# Mutating a nanobody against the HrpB C-terminal domain

How does a binder grip a surface where greasy side chains, exposed backbone and positive charges lie side by side? That is the problem posed by this bacterial target, an ATP-dependent RNA helicase HrpB C-terminal domain-containing protein. The site combines valine-bearing strands with helices and loops rich in arginine. Every structure and binding effect described here comes from computation, not experiment.

Target sequence: MCEGRRSFAELREAARAGELVEWLRGRLTPEQSRVLARMAPERVALARGRQARVRYEAGKTPHVASRLQDFFGMREGPKVAGGRVRVVLQLLAPNQRPVQVTTDLAGFWSRHYPRVRRELGRRYPRHAWPEDPLAGLKE

Starting nanobody: QVQLVESGGGLVQPGGRLRLSCAASGFTFSPDNMQWYRQSPGTERELVAAINDWLGLTDYGDSVKGRFTISRDNAKTTVYLEMNSLKPEDTATYYCSAFHKRELYWGRGTQVTVSS

A model of the two together, with the target as the first chain:
């Protein structure tokens, strides 16, 4: 959902991604709406009950951007199209700086997280950086 | 004005090699994340490779792991995709992309055709 002041480019993107979906919902039967929600959900669940908006662009793989901490406890990234399509993950540092773009969350945890933990743990010592990313976080 | 210009595509035989380049200009600050995507007619665009300069990380799509390598020059103005052991399935238009301020920017693409 868009909030506050918006650039022209942001408004155009919102119209393509969000408003088109809402316009279609108004024209669909309840059954058709349920199918759409399963195949192209507006949001996907991340760890600890968090929801992330899925960005859908024509001809491109769906993607989400969220802080890396929102993925602790997850082995695999979210999928759409009834579990058939992996969502591209834009993993962010606490300051919203991109860490990595990937479709392979499990591989990211095994190959890259140890180094990422060391680097970001030094920079953000007040944030939780568990040694085992699959153990999740406590609030 | 932001520009991403791909080059290095062409026709190559199976088992061959190509090196794609993407020149990035017009960004106020060099993007931390740059990617290669590809798309064949009638398919969705898919992520091929990604690089993050801040932490020195790379990642790859399953179908290209071990065959493709993404890298970036020291000046952070050009990103490369080294493509080895090419297969007919790698035939596609390859697009350079940059993630900057939560927006994706795209080049016009360069065609790679792998055919005997």
């Amino acid at each position: 959902m868009c909030e506050g002041r918006r650039s022209f480019a942001e408004l155009r993107e919102a119209a393509r991604a969000g408003e088109l979906v809402e316009w279609l919902r108004g024209r669909l039967t309840p059954e058709q709406s349920r199918v759409l929600a399963r195949m192209a959900p507006e949001r996907v669940a991340l760890a600890r009950g968090r929801q992330a908006r899925v960005r859908y662009e024509a001809g491109k793989t769906p993607h989400v951007a969220s802080r890396l901490q929102d993925f602790f406890g997850m082995r695999e990234g979210p999928k759409v199209a009834g579990g058939r399509v992996r969502v591209v993950l834009q993993l962010l540092a606490p300051n919203q700086r991109p860490v990595q773009v990937t479709t392979d969350l499990a591989g990211f945890w095994s190959r890259h997280y140890p180094r990422v933990r060391r680097e970001l743990g030094r920079r953000y010592p007040r944030h939780a950086w568990p040694e085992d990313p699959l153990a999740g976080l406590k609030e | 004005q932001v520009q991403l210009v791909e080059s290095g595509g062409g026709l190559v035989q199976p088992g061959g090699r190509l090196r794609l380049s993407c020149a990035a200009s017009g960004f106020t600050f060099s993007p931390d994340n740059m990617q290669w995507y590809r798309q064949s007619p009638g398919t969705e665009r898919e992520l091929v490779a990604a690089i993050n300069d801040w932490l020195g990380l790379t990642d790859y799509g399953d179908s290209v792991k071990g065959r493709f390598t993404i890298s970036r020059d020291n000046a952070k103005t050009t990103v490369y995709l080294e493509m080895n052991s090419l297969k007919p399935e790698d035939t596609a238009t390859y697009y350079c992309s940059a993630f900057h301020k939560r927006e994706l920017y795209w080049g016009r693409g360069t065609q790679v055709t792998v055919s005997s």

Residues are numbered sequentially along each chain, without an antibody numbering scheme. Initially, the binder's CDR2 lies along target residues P98 to T102 and reaches the helical face around R111 to R123, with CDR1 and CDR3 alongside. Each variant is compared with its parent, the best design so far.

## R102K

Replacing CDR3 R102 with lysine is predicted to boost binding. The arginine hydrogen-bonds to target Q96, whereas the lysine only grazes target R55. Elsewhere, binder Y37 meets target V101, and binder L55 trades target E119 for L120 and R123. The benefit may come from this repacking, since the lysine itself contributes little contact. R102K is kept.

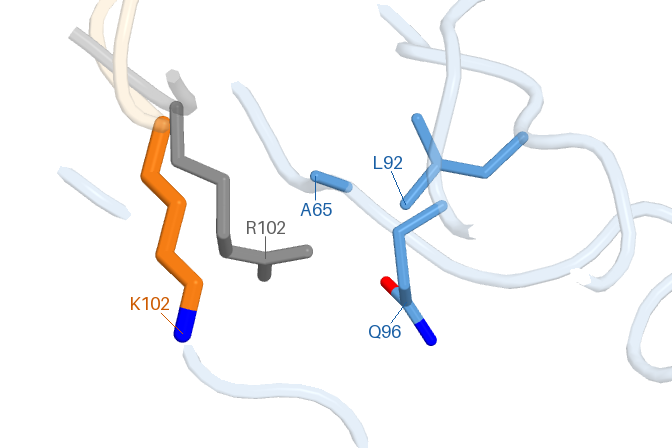
R102K near target A65, L92 and Q96, with the old side chain gray, the new one orange and target residues blue. Throughout, dashed lines are the polar contacts of just the one model drawn; only those that persist from model to model count as bonds in the text.

## L104Q

With L104Q in CDR3, predicted affinity is much higher. The leucine rests against target H63 and V101, while the glutamine merely brushes Q90. However, the pose shifts: binder N33 gains a hydrogen bond to target Q100, and binder Q39 and R45 bond to the backbone of target G59. A polar side chain here may allow better overall seating, despite some lost packing. This variant becomes the parent.

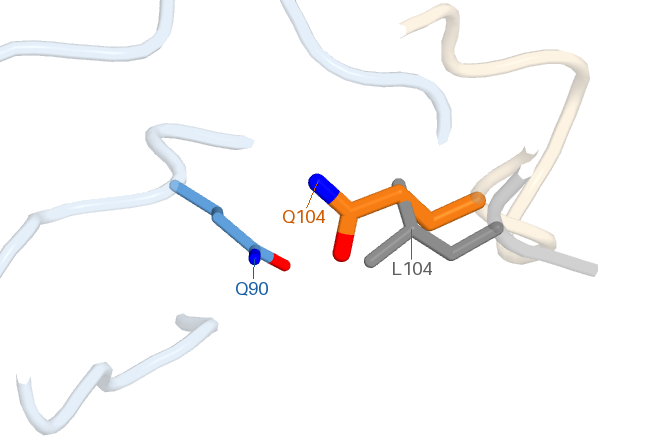
L104Q beside target Q90, with the old binder overlaid on the new pose.

## D59Q

The modelled interaction gets much weaker when CDR2 D59 becomes glutamine. The aspartate forms a salt bridge with target R111 and hydrogen-bonds to Q100 and H112. Glutamine bonds to target T102 instead and, being neutral, cannot pair its charge with the arginine. Losing that network probably explains the drop, and D59 stays.

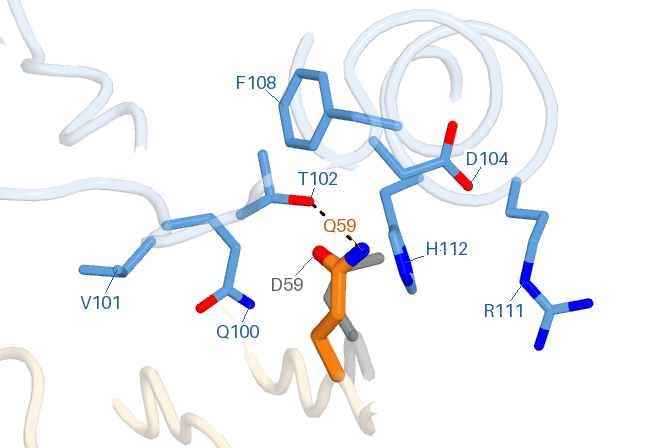
D59Q among target Q100, T102, R111 and H112.

## A50R and L55M

This pair of CDR2 mutations ranks lower. Binder A50 touches target V101; arginine reaches Q100 and T102 instead, but brings positive charge close to target R111. M55 preserves the leucine's backbone hydrogen bond to target R115 and its contacts with V116 and E119. The pose also moves. Charge repulsion is a plausible cause, though neither mutation is tested alone. Both are dropped.

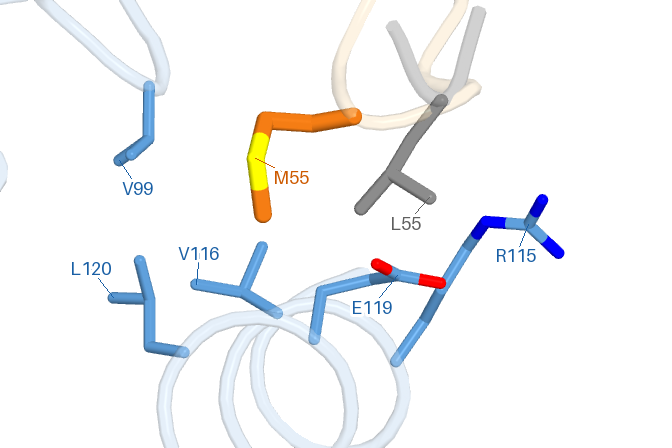
L55M beside target V99, R115, V116 and E119.

## N52D and D59T

Together, N52D and D59T in CDR2 are predicted to be highly damaging. Binder N52 hydrogen-bonds to the backbone of target V99, but aspartate, lacking the amide's donor group, hardly reaches that residue. T59 bonds to target T102 and gives up the R111 salt bridge, as glutamine did. Either loss could matter, and the parent is unchanged.

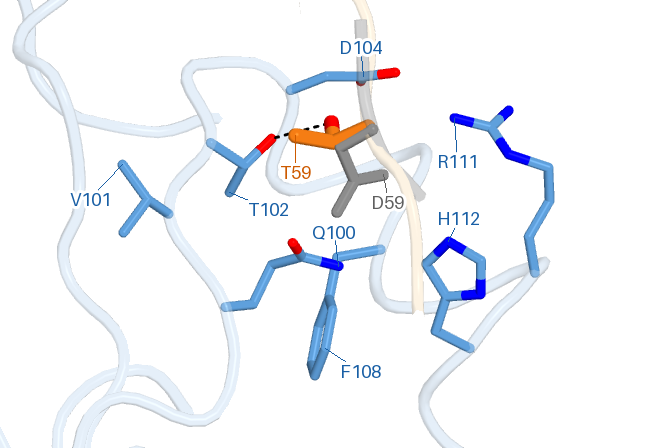
D59T near target Q100, T102, R111 and H112.

## H100K

H100K in CDR3 is predicted to be tolerated, ranking about level with the parent. The histidine makes only glancing contact with target R97, and the lysine has no consistent partner. The position seems peripheral, and H100 remains.

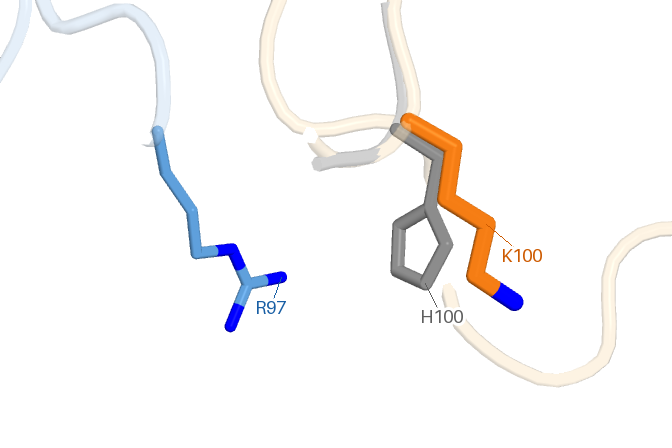
H100K near target R97.

## N52Y and L57V

Predicted affinity is far lower for the CDR2 combination of N52Y and L57V. In the parent, N52 bonds to the target's V99 backbone, while L57 touches target H112 and bonds through its own backbone to Q100. The variant cannot be placed reliably, so its contacts offer no explanation. Tyrosine may be too bulky beside the strand, but valine could also contribute. Neither is kept.

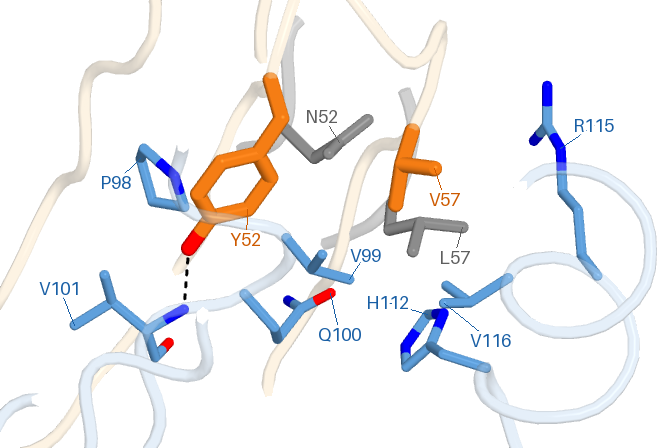
N52Y and L57V with target P98 to V101, H112, R115 and V116.

## T58I

The modelled interaction gets stronger with isoleucine at CDR2 position 58. Both residues make the same backbone hydrogen bond to target H112, so direct contacts do not explain the gain. Elsewhere, binder E44 meets target V85 and binder W54 regains A93 and R97, while the bonds to target G59 disappear. The effect may be indirect, through how the loop sits. T58I joins the parent.

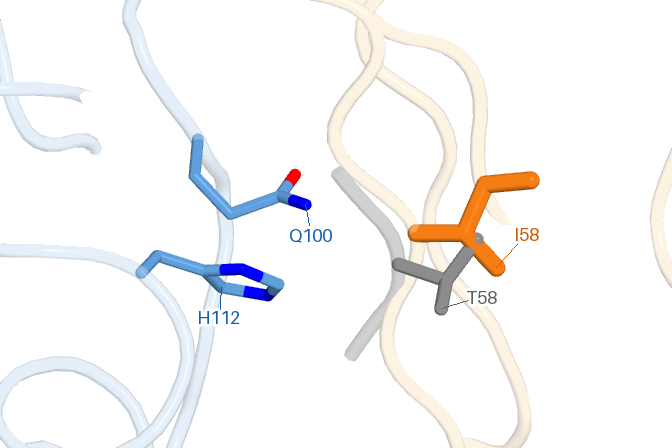
T58I near target Q100 and H112.

## I58V

Trimming that isoleucine to valine leaves predicted affinity essentially unchanged. The backbone bond to target H112 persists, and binder W54 adds contact with target R123. Isoleucine's extra carbon appears dispensable, but with no clear gain, I58 stays.

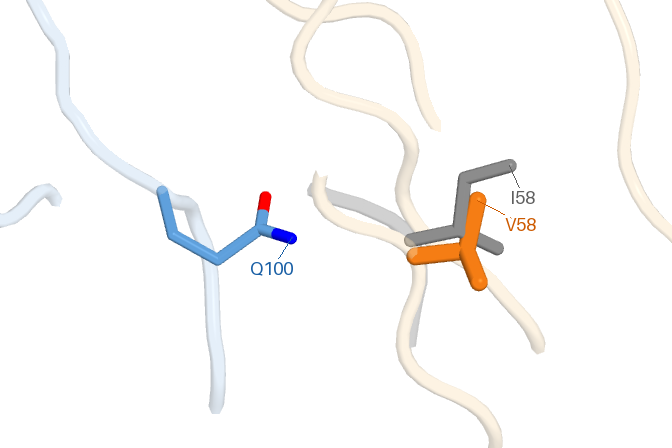
I58V near target Q100.

## D59Q with I58 in place

On the current parent, D59Q is predicted to diminish binding. Glutamine hydrogen-bonds to target T102 and the D104 backbone, replacing the aspartate's links to Q100, H112 and R111. New hydrogen bonds apparently fail to compensate for the charged network, so D59 is retained.

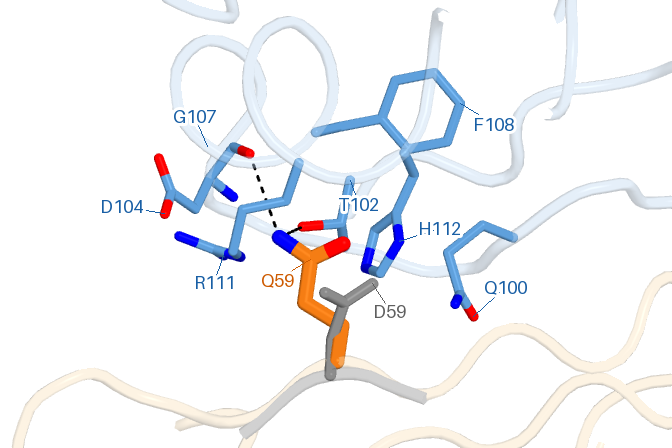
D59Q among target Q100, T102, D104, R111 and H112.

## F99S

The CDR3 variant F99S ranks lower. The phenylalanine ring covers target H63, Q90 and V101, whereas serine only skims P98 and V101. A small polar side chain probably leaves this patch of the strands poorly covered. The parent keeps F99.

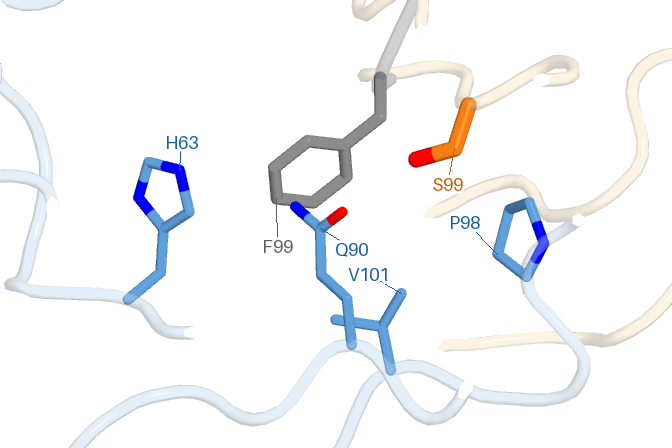
F99S facing target H63, Q90, P98 and V101.

## Q104L

Restoring leucine at CDR3 position 104 is predicted to diminish binding sharply. Both side chains touch target H63, but with leucine, binder N33 loses its hydrogen bond to target Q100. That bond appeared when glutamine was introduced, which supports the inference that this position influences the wider fit. Q104 stays.

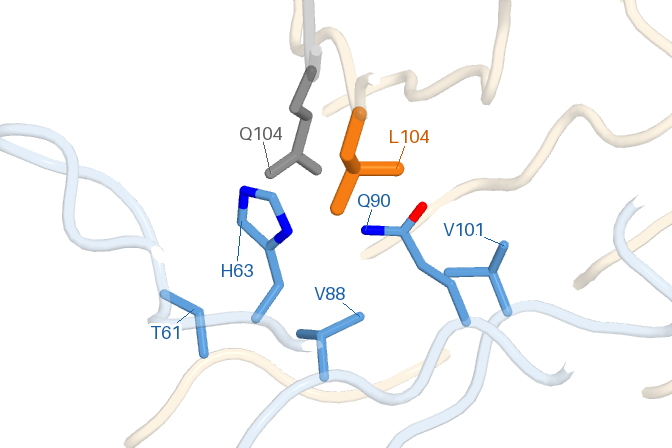
Q104L near target T61, H63, V88, Q90 and V101.

## D32R and I58L

D32R in CDR1 and I58L in CDR2 are predicted to be tolerated together, with no clear change in rank. R32 touches target P98 but replaces a salt bridge to target R97 with a like-charge encounter. L58 maintains the backbone bond to target H112. The R97 salt bridge therefore seems dispensable, unless leucine offsets its loss. Neither mutation is adopted.

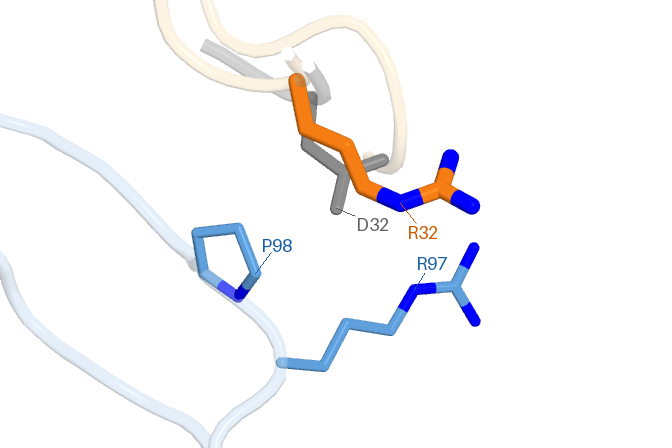
D32R beside target R97 and P98.

## N52F

With phenylalanine at CDR2 position 52, the modelled interaction gets much weaker. Asparagine hydrogen-bonds to the backbone of target P98 and V99. The ring lies against P98, V99 and Q100 but cannot make those bonds, suggesting that packing is a poor substitute for satisfying the exposed backbone. N52F is discarded.

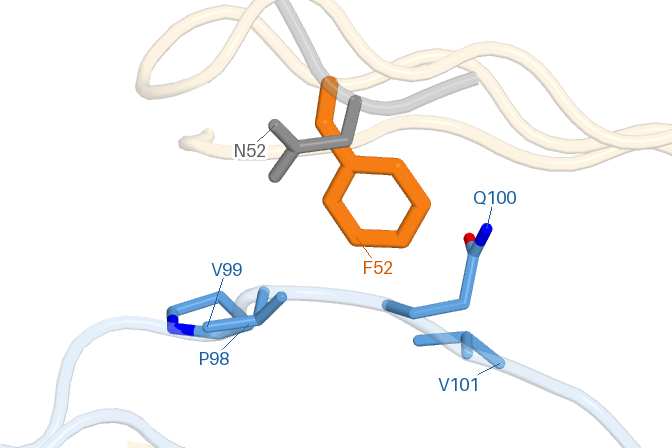
N52F along target P98, V99, Q100 and V101.

## F99L

Leucine at CDR3 position 99 ranks about the same as phenylalanine. It keeps contact with target Q90 and exchanges H63 and V101 for P98. Taken with the serine result, this suggests that hydrophobic bulk matters more than aromaticity. F99 remains in the parent.

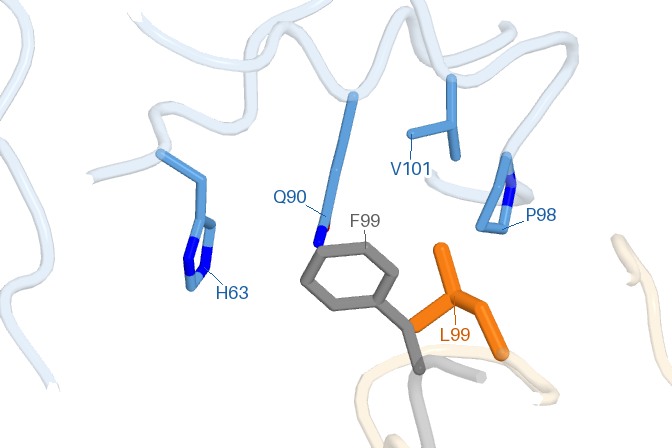
F99L facing target H63, Q90, P98 and V101.

## N52T and W54F

Combining N52T and W54F in CDR2 is predicted to be advantageous. Threonine loses the bond to target P98, but its hydroxyl can still serve the V99 backbone, and that bond survives alongside new contact with Q100. F54 retains the tryptophan's contacts with target A93, R97 and L120 and adds R123. The smaller ring may fit better, although the credit cannot be divided between the mutations. Both are kept.

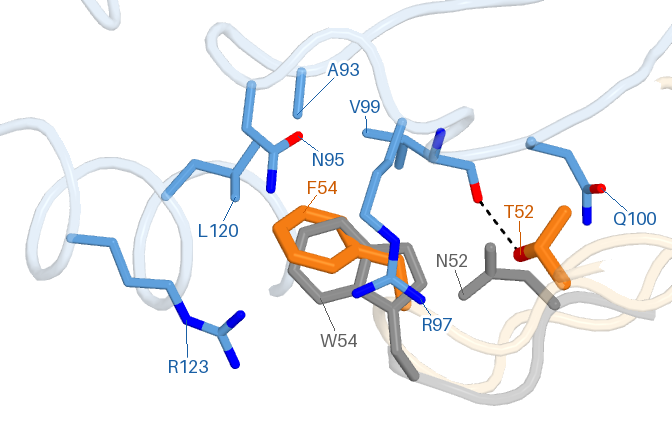
N52T and W54F with target A93, R97, V99, Q100, L120 and R123.

## The resulting design

The best design carries N52T, W54F, T58I, R102K and L104Q. It ranks far higher than the starting nanobody, and its interface is predicted with confidence.

Final sequence: QVQLVESGGGLVQPGGRLRLSCAASGFTFSPDNMQWYRQSPGTERELVAAITDFLGLIDYGDSVKGRFTISRDNAKTTVYLEMNSLKPEDTATYYCSAFHKKEQYWGRGTQVTVSS

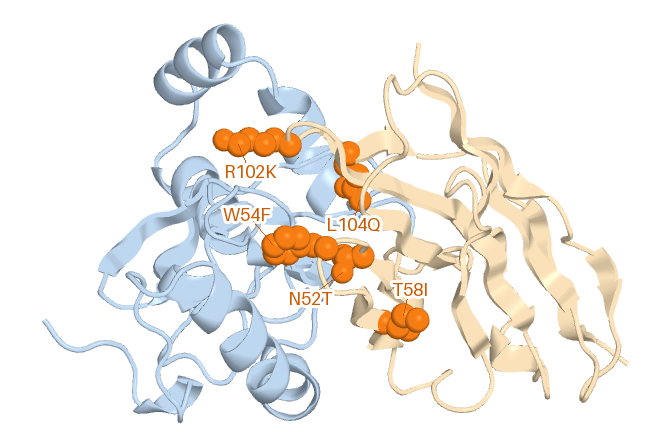
The whole final complex, with the target pale blue, the binder pale orange and side chains that differ from the start as orange spheres.

## What this target wants from a binder

The predictions favor a binder anchored by CDR2. Position 59 needs its aspartate facing target R111, Q100 and H112. Position 52 suits a small hydrogen-bond donor, asparagine or threonine, against the target's V99 backbone. An aromatic residue at 54 sits among target A93, R97, L120 and R123, while L55 and L57 supply packing and backbone bonds. Position 58 favors an aliphatic side chain over threonine.

In CDR3, the models favor a sizeable hydrophobic residue at 99, lysine over arginine at 102, and glutamine over leucine at 104. Binder positions 32 and 100 look more permissive.

The predictions argue against neutralizing position 59, placing an aromatic ring at 52 or shrinking 99 to serine. Aspartate at 52 and arginine at 50, near target R111, are also suspect, although each appears only alongside another mutation.